# Mutating a minibinder against a DUF3240 family protein

The target, a DUF3240 family protein from Leptothrix ochracea: MSATATSVCLNLVLPLAMQDAVVDWLLGHPALQVEFSQHVVSARGPWVRLAPGEEEVQGSATRVQIQLIVERTLAQSITDEMERLFRGADGGYWLTPVERMGAFRVEGQQV

The starting binder, an 81-residue minibinder: SDLAEEVLETAAERGLDLADAFREVQGERGERPSRATYLIFFYTLKGQVRNDPRLAAAFSPDTRRRIDEKIDRYLEEIARS

Folding the sequences together gives this model.
Amino acid sequence: MSATATSVCLNLVLPLAMQDAVVDWLLGHPALQVEFSQHVVSARGPWVRLAPGEEEVQGSATRVQIQLIVERTLAQSITDEMERLFRGADGGYWLTPVERMGAFRVEGQQV
Amino acid sequence: SDLAEEVLETAAERGLDLADAFREVQGERGERPSRATYLIFFYTLKGQVRNDPRLAAAFSPDTRRRIDEKIDRYLEEIARS
Repeated sequence: MSATATSVCLNLVLPLAMQDAVVDWLLGHPALQVEFSQHVVSARGPWVRLAPGEEEVQGSATRVQIQLIVERTLAQSITDEMERLFRGADGGYWLTPVERMGAFRVEGQQV
Repeated sequence: SDLAEEVLETAAERGLDLADAFREVQGERGERPSRATYLIFFYTLKGQVRNDPRLAAAFSPDTRRRIDEKIDRYLEEIARS
């Protein structure tokens, strides 16, 4: 996979309870054939809405962050779709440019 | 506009349950919902019914409670399938 000026990293941060549904949505999306990674984060700050109980005691919110590399124009259409479907969820997204990327796997290595 | 507001209005106007209203609204937008999109929508709607002042003002507390209970039932049903 060649790195191009047209690739971006899409970063999603969403409530942990939504992780499986969002992953299923990404894997089932007809336009996305993407590798992505996910990890749990603790979110803090004045803009973070804390759930009653454990989160209020800790002063932080548990979220999942999902990262995927997509072509820029596809990213725009996907985020438009997400803004319609995910509107109101306690989370958000941002795009970062991908200056360069590559794979370590040597082409033709598998049989 | 707001997908949750449109679905709630459609359900009320046409006497549909929330899942049917969501499917109809998405169909009018050229979408056919998958299991994942139902789950995402209902998780998001649950948060909005609880926290969005516009929705809180639009419905009595008893109505909001009934909507919340229906959402939980849908989430349980969809998760089991």

The target's site includes a helical stretch carrying A17, M18, A21, V22, D24 and W25, and another carrying R84, L85 and F86. Loops contribute P15, R49 and R87 through D90.

Every structure and outcome here is a computational prediction, and none comes from an assay. Each step mutates the parent sequence, meaning the best binder so far. The starting binder has no reliably predicted position on the target.

## Step 1: T44S

Q: What happens to predicted affinity when T44S is introduced into the binder's third helix?

A: It rises sharply. The binder now docks convincingly, with S44 resting against target F86 and hydrogen bonding to the backbone of target L85 and F86. Threonine also has a hydroxyl, so its extra methyl group may have hindered this approach. T44S enters the parent sequence.

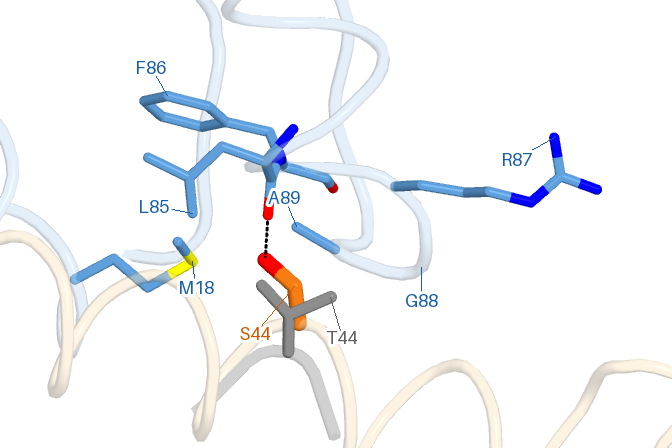
T44S near target L85 and F86, with the old side chain gray, the new one orange and target residues blue. Each close-up shows one of several predicted models, with close polar atoms joined by dashes; only those that persist from model to model count as bonds in the text.

## Step 2: N51R

Q: Is the N51R variant predicted to bind the target worse?

A: Yes, much worse. N51, in helix 3, lies against target R49 and hydrogen bonds to it. Arginine reaches the backbone of target G88 instead, but brings positive charge close to R49, while binder L3 loses target L85. These changes plausibly outweigh the new bond in this sequence, and N51 stays.

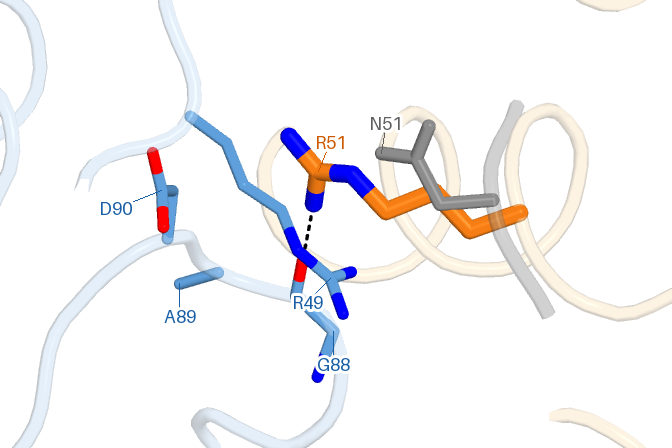
N51R with target R49, G88 and D90.

## Step 3: R29E, S44R, Q48N, D52S

Q: Is the variant with R29E, S44R, Q48N and D52S a stronger or weaker predicted binder than the parent sequence?

A: Far weaker, and it is discarded. No dependable docking remains. In the parent, binder R29 sits near the like-charged target R84, Q48 hydrogen bonds to the backbone of target R87, and D52 grazes R87. Replacing the newly useful serine with bulky arginine is a suspect, but no mutation is isolated.

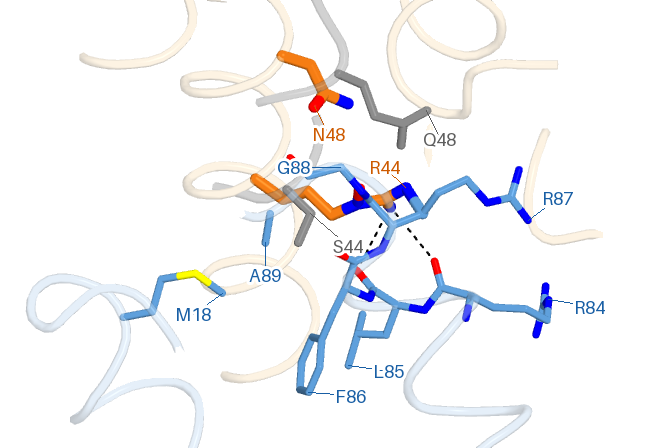
S44R and Q48N beside target F86, R87 and G88.

## Step 4: G47D

Q: Does the G47D variant bind more tightly in the model?

A: No; predicted binding is far weaker. G47, in helix 3, just brushes target G88, and with aspartate the binder cannot be placed reliably. There may be little room for a side chain here. Glycine stays.

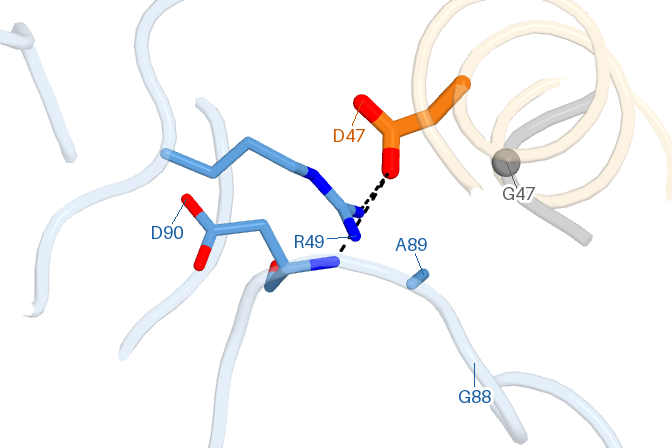
G47D beside target G88 and D90.

## Step 5: A36I

Q: What happens to computed affinity when A36I is introduced?

A: It falls steeply. A36, early in helix 3, nestles against target D24 and W25. Isoleucine leaves the docking uncertain, probably because its branched bulk holds the helices apart. The parent sequence is unchanged.

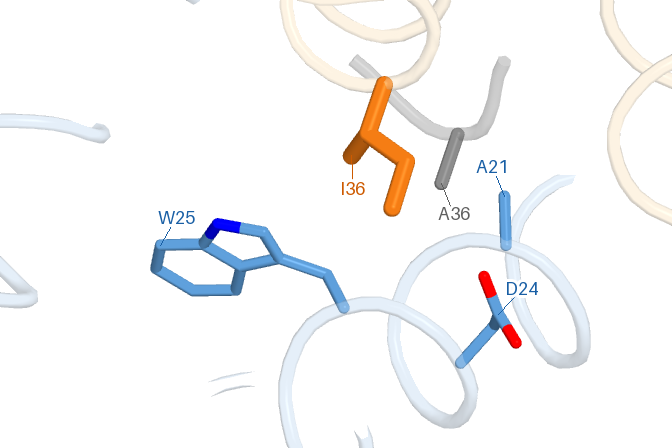
A36I facing target A21, D24 and W25.

## Step 6: R29Q, A36S, N51R, A56R

Q: Is the variant with R29Q, A36S, N51R and A56R expected to bind worse?

A: No, better, and all four mutations are carried forward. Q29 removes a positive charge from a binder loop near target R84. S36 keeps target D24 and W25 and adds A21. Position 56, in helix 4, has no lasting contact either way.

R51 lies against target R49 and bonds to the backbone of G88. Its like-charge neighbour from step 2 is still there, so that proximity can evidently be tolerated. Which mutation supplies the gain is unresolved.

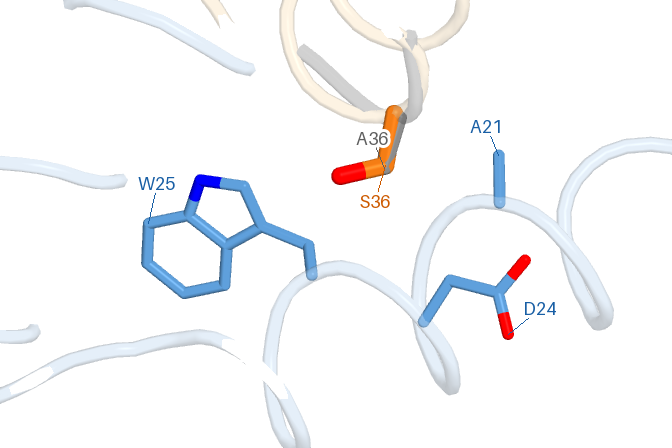
A36S with target A21, D24 and W25.

## Step 7: G47D

Q: On this parent sequence, does G47D make a stronger or weaker predicted binder?

A: Far weaker, so glycine stays. The binder docks, but in a shifted position, with D47 touching target P15 and approaching the negative D90. Binder L3 and E6 move from target R84 to R87, and S44 loses its bond to the F86 backbone. Crowding, perhaps compounded by repulsion, could explain the shift.

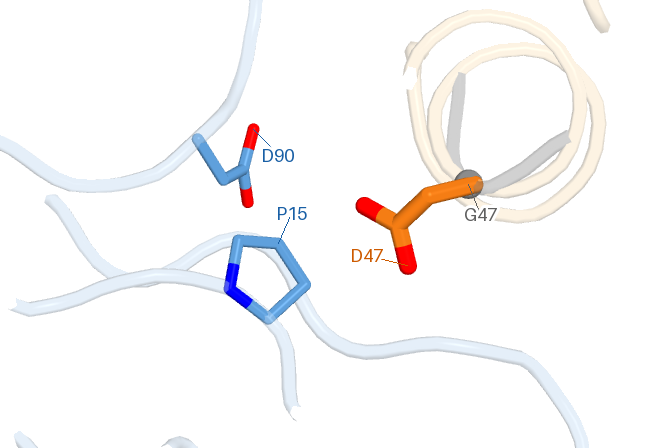
G47D with target P15 and D90, the old binder laid onto the new pose.

## Step 8: S1I, E6D, I40L, G47S

Q: Is the variant with S1I, E6D, I40L and G47S predicted to bind more tightly?

A: No; it is far weaker, has no trustworthy placement, and is dropped. In the parent, binder S1 hydrogen bonds to target R84, and E6 forms a salt bridge with it. I40 sits among target A21, V22, W25, L85 and F86. These mutations shorten the acid, reshape a central hydrophobe and add a side chain at 47, so even conservative changes offer several possible causes.

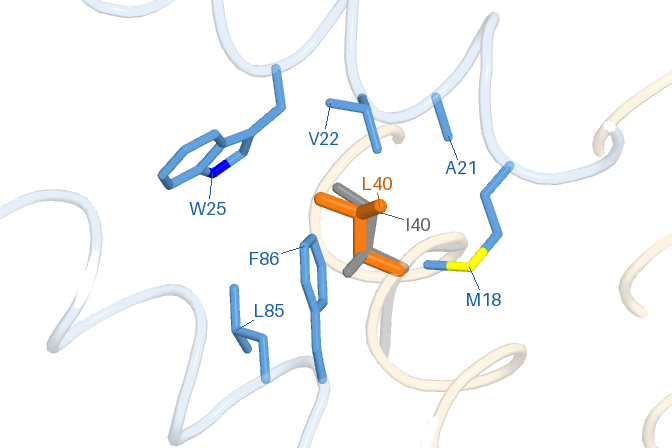
I40L among target A21, V22, W25, L85 and F86.

## Step 9: S1E, L3K, F22R, R51K

Q: What happens to modelled affinity with S1E, L3K, F22R and R51K?

A: It drops sharply, and the parent sequence stands. Binder K51 and R50 gain salt bridges with target D90. However, positions 1, 3 and 22 lose their contacts around target R84 and L85, and binder E6 loses its bridge to R84. Charged side chains are probably poor substitutes for leucine and phenylalanine beside the hydrophobic L85, though their effects are not separated.

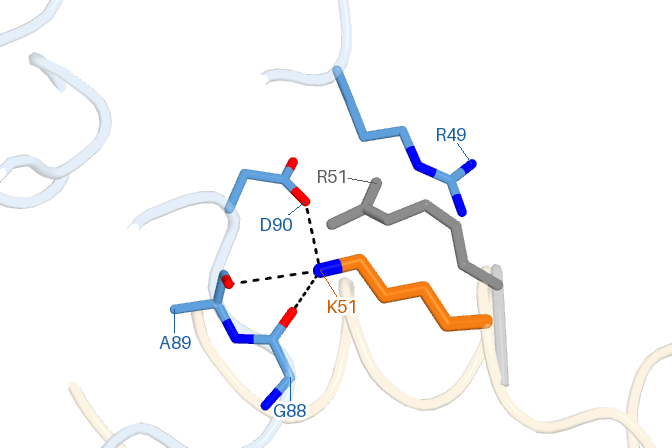
R51K with target R49, G88 and D90.

## Step 10: R50E

Q: Is the R50E variant going to bind worse, according to the prediction?

A: No, about equally. Neither arginine nor glutamate at this helix 3 position keeps a contact with the target, which likely explains why reversing the charge matters so little. R50 is retained.

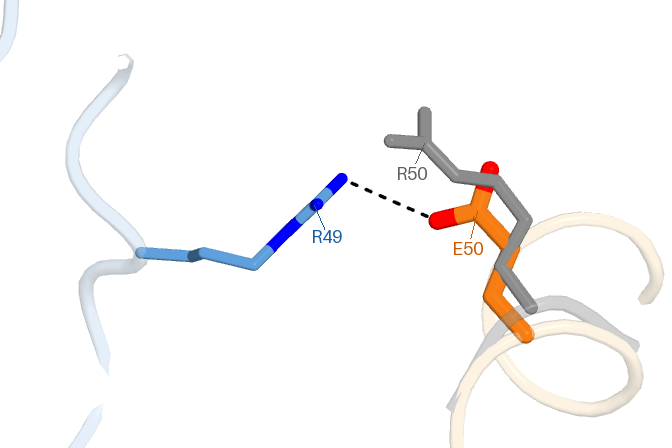
R50E with target R49.

## Step 11: G47L

Q: Is the G47L variant a stronger or weaker computed binder than the parent sequence?

A: Much weaker, and it is set aside. The light contact with target G88 gives way to an uncertain docking. Leucine is uncharged, so the problem shared with aspartate is more likely space than charge.

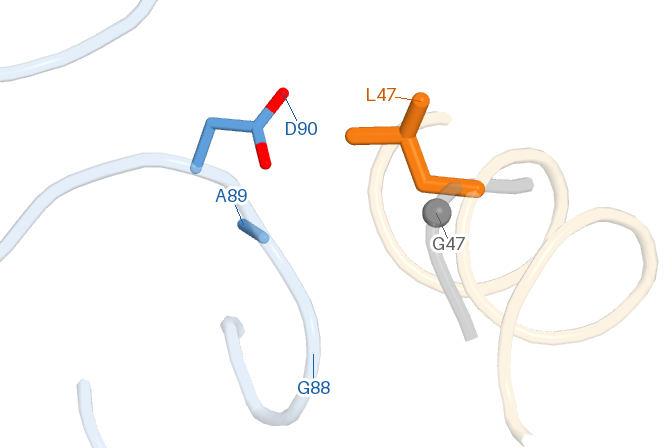
G47L beside target G88, A89 and D90.

## Step 12: E6Q, T37A, L39I, S44Y

Q: Do E6Q, T37A, L39I and S44Y together give tighter predicted binding?

A: No; it is far weaker, and no clear docking emerges. The mutations neutralize the partner of target R84, trim T37 where it meets target L85, reshape L39 beside target A21, and put a large ring against target F86. Any could contribute, and none is kept.

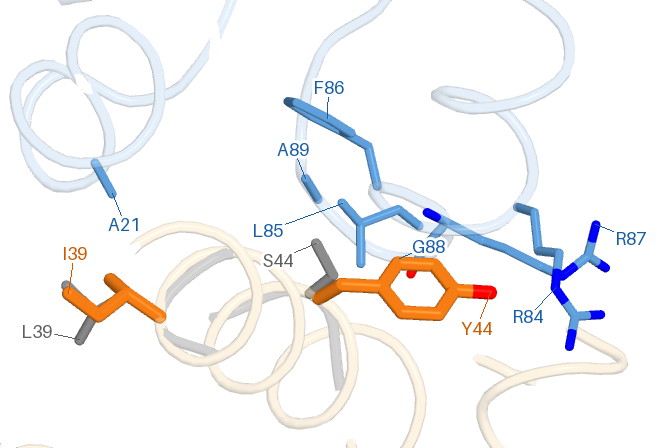
S44Y and L39I near target F86 and A21, the variant laid onto the earlier design's pose.

## Step 13: I40P

Q: What happens to expected affinity when I40P is introduced?

A: It falls a long way, and the binder loses its defined placement. I40 bridges both helical stretches of the target's site. Proline offers less hydrophobic reach and lacks the backbone NH that a helix uses, so it probably harms both packing and helix 3 itself. Isoleucine stays.

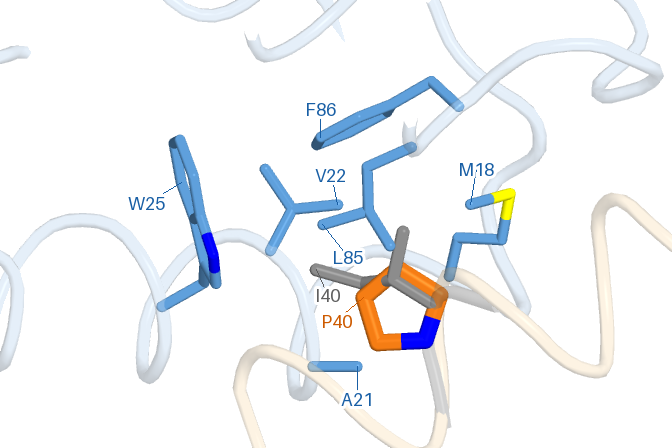
I40P among target V22, W25, L85 and F86, the variant laid onto the earlier design's pose.

## Step 14: Q29Y, L39Y, I40L

Q: Is the variant with Q29Y, L39Y and I40L predicted to bind worse?

A: Yes, far worse, and it is not kept. Position 29 still only skims target R84. Y39 keeps target A21 and adds a hydrogen bond to the A17 backbone, while L40 gains target M18 but loses L85. Binder R51 gains a salt bridge to target D90 as E6 loses its bridge to R84. The losses at R84 and L85 echo step 9, but cannot be pinned on one mutation.

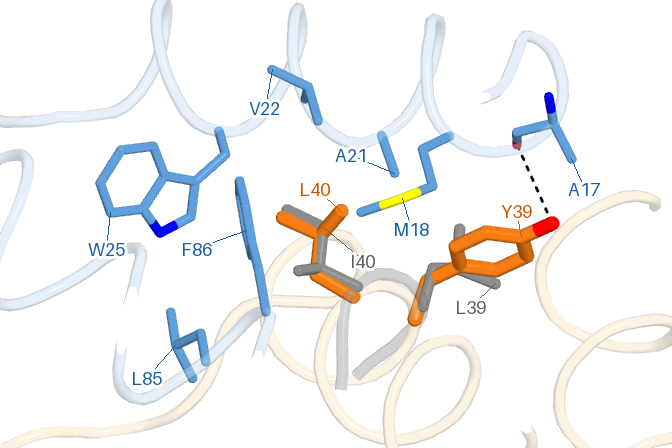
I40L and L39Y with target A17, M18, A21 and L85.

## Step 15: Q29R, S36A, S44T, R51N

Q: Do Q29R, S36A, S44T and R51N make a stronger or weaker binder in the model?

A: A far weaker one, which is discarded. These reversions recreate the starting binder apart from R56, and its uncertain docking returns. The parent after step 1 docked with R29, A36 and N51, so threonine in place of S44, beside target F86, is the likeliest cause.

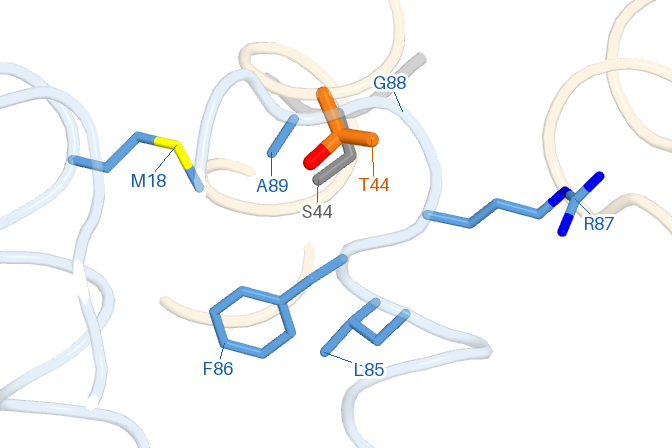
S44T beside target L85 and F86.

## Step 16: A4G, S36A, L39F

Q: Is the variant with A4G, S36A and L39F predicted to bind more tightly?

A: Yes, and it becomes the parent sequence. Position 4, in helix 1, has no persistent target contact before or after. A36 keeps target A21, D24 and W25, and F39 keeps A21. Binder I40 now reaches target M18 and Y43 reaches P15, while Q48 loses its bond to the target R87 backbone and its contact with G88. Broader hydrophobic packing may explain the gain, but the mutations share the credit.

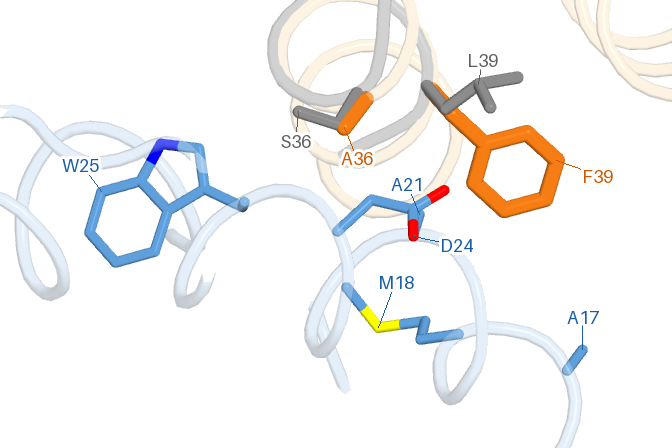
S36A and L39F with target A21, D24 and W25.

## Step 17: S44L

Q: What happens to predicted affinity when S44L is introduced?

A: It falls, and serine stays. Leucine keeps contact with target F86 and A89 and adds M18, but cannot make serine's hydrogen bond to the F86 backbone. Binder S1 also loses its bond to target R84, and Y43 loses P15. A larger residue can evidently dock here, but extra hydrophobic contact seems not to replace a well-placed hydroxyl.

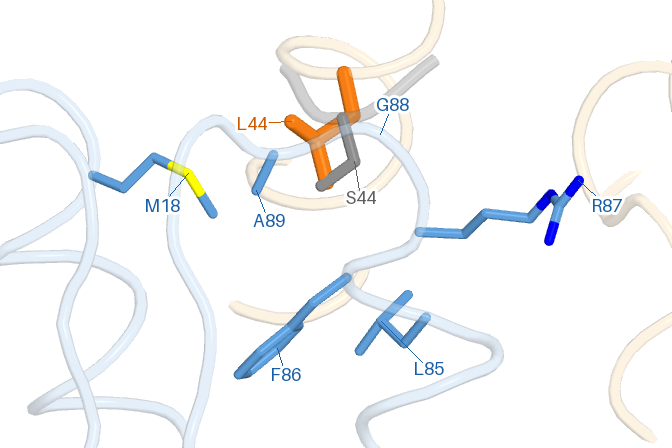
S44L with target M18, F86 and A89.

## Step 18: F41I

Q: Is the F41I variant expected to bind worse?

A: Yes, much worse, so it is dropped. F41, in helix 3, only grazes target L85, whereas isoleucine sits firmly against it. Yet binder S1 loses its backbone bond to target R84, and L3 loses R84 and L85, while binder D2 and Q48 gain contacts with target R87. The ring may help position the binder's first helix.

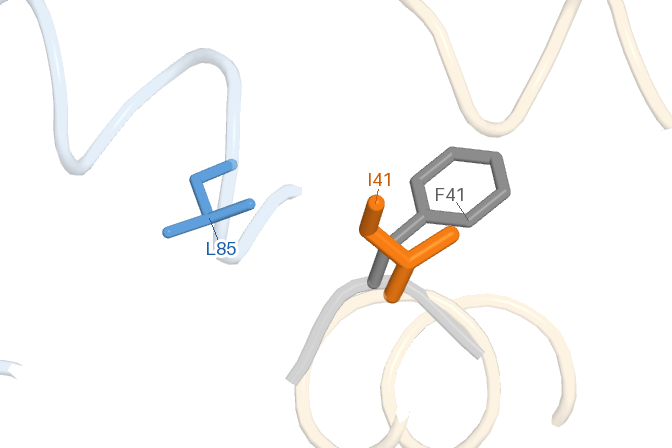
F41I beside target L85.

## Step 19: F41M

Q: Is the F41M variant a stronger or weaker predicted binder than the parent sequence?

A: Far weaker, and phenylalanine stays. Methionine also makes fuller contact with target L85, and the same contacts with R87 appear. Again binder S1 loses target R84 and L3 loses L85. Branched and flexible replacements fare alike, which supports a structural role for the ring.

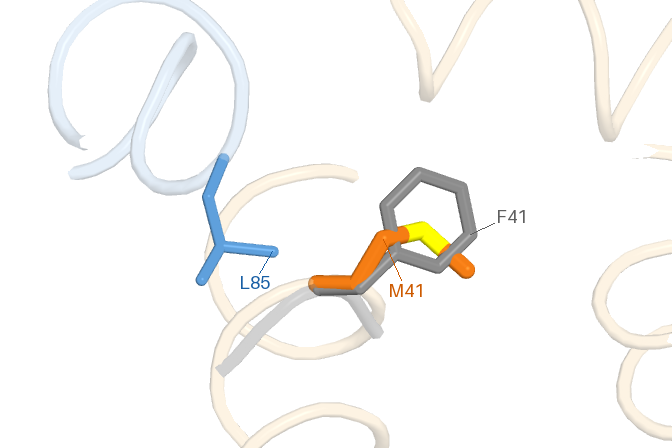
F41M beside target L85.

## The resulting design

The best design overall comes from step 16. It carries A4G, R29Q, L39F, T44S, N51R and A56R, docks confidently, and is predicted to bind far better than the start.

Its sequence: SDLGEEVLETAAERGLDLADAFREVQGEQGERPSRATYFIFFYSLKGQVRRDPRLRAAFSPDTRRRIDEKIDRYLEEIARS

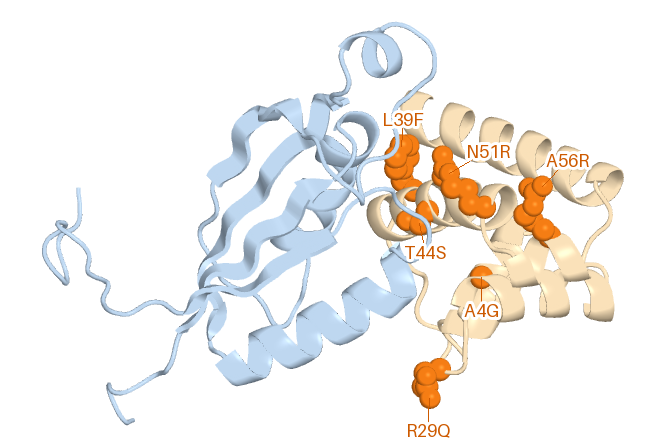
The final complex, with the target pale blue, the binder pale orange and side chains that differ from the start as orange spheres.

## What the target wants

The predictions favor an interface built on the binder's third helix. I40 supplies a central hydrophobe against target M18, A21, V22, W25, L85 and F86. Around it, binder F39 meets target A21, Y43 covers P15, A17 and M18, and T37 meets L85. Position 44 favors serine, bonded to the target F86 backbone. Position 36 suits a small residue, alanine or serine, and position 47 favors glycine.

At target R84 and L85, the predictions favor keeping binder S1, the hydrophobic L3 and F22, and the acidic E6, with the aromatic F41 apparently supporting the arrangement. Binder R51 ends up salt bridged to target D90, but its value depends on the surrounding sequence. Position 50 tolerates either charge.

They argue against bulk at 36, a side chain at 47, proline at 40, threonine or leucine at 44, and isoleucine or methionine at 41. They also warn against giving up contacts at target R84 and L85 in exchange for new ones elsewhere.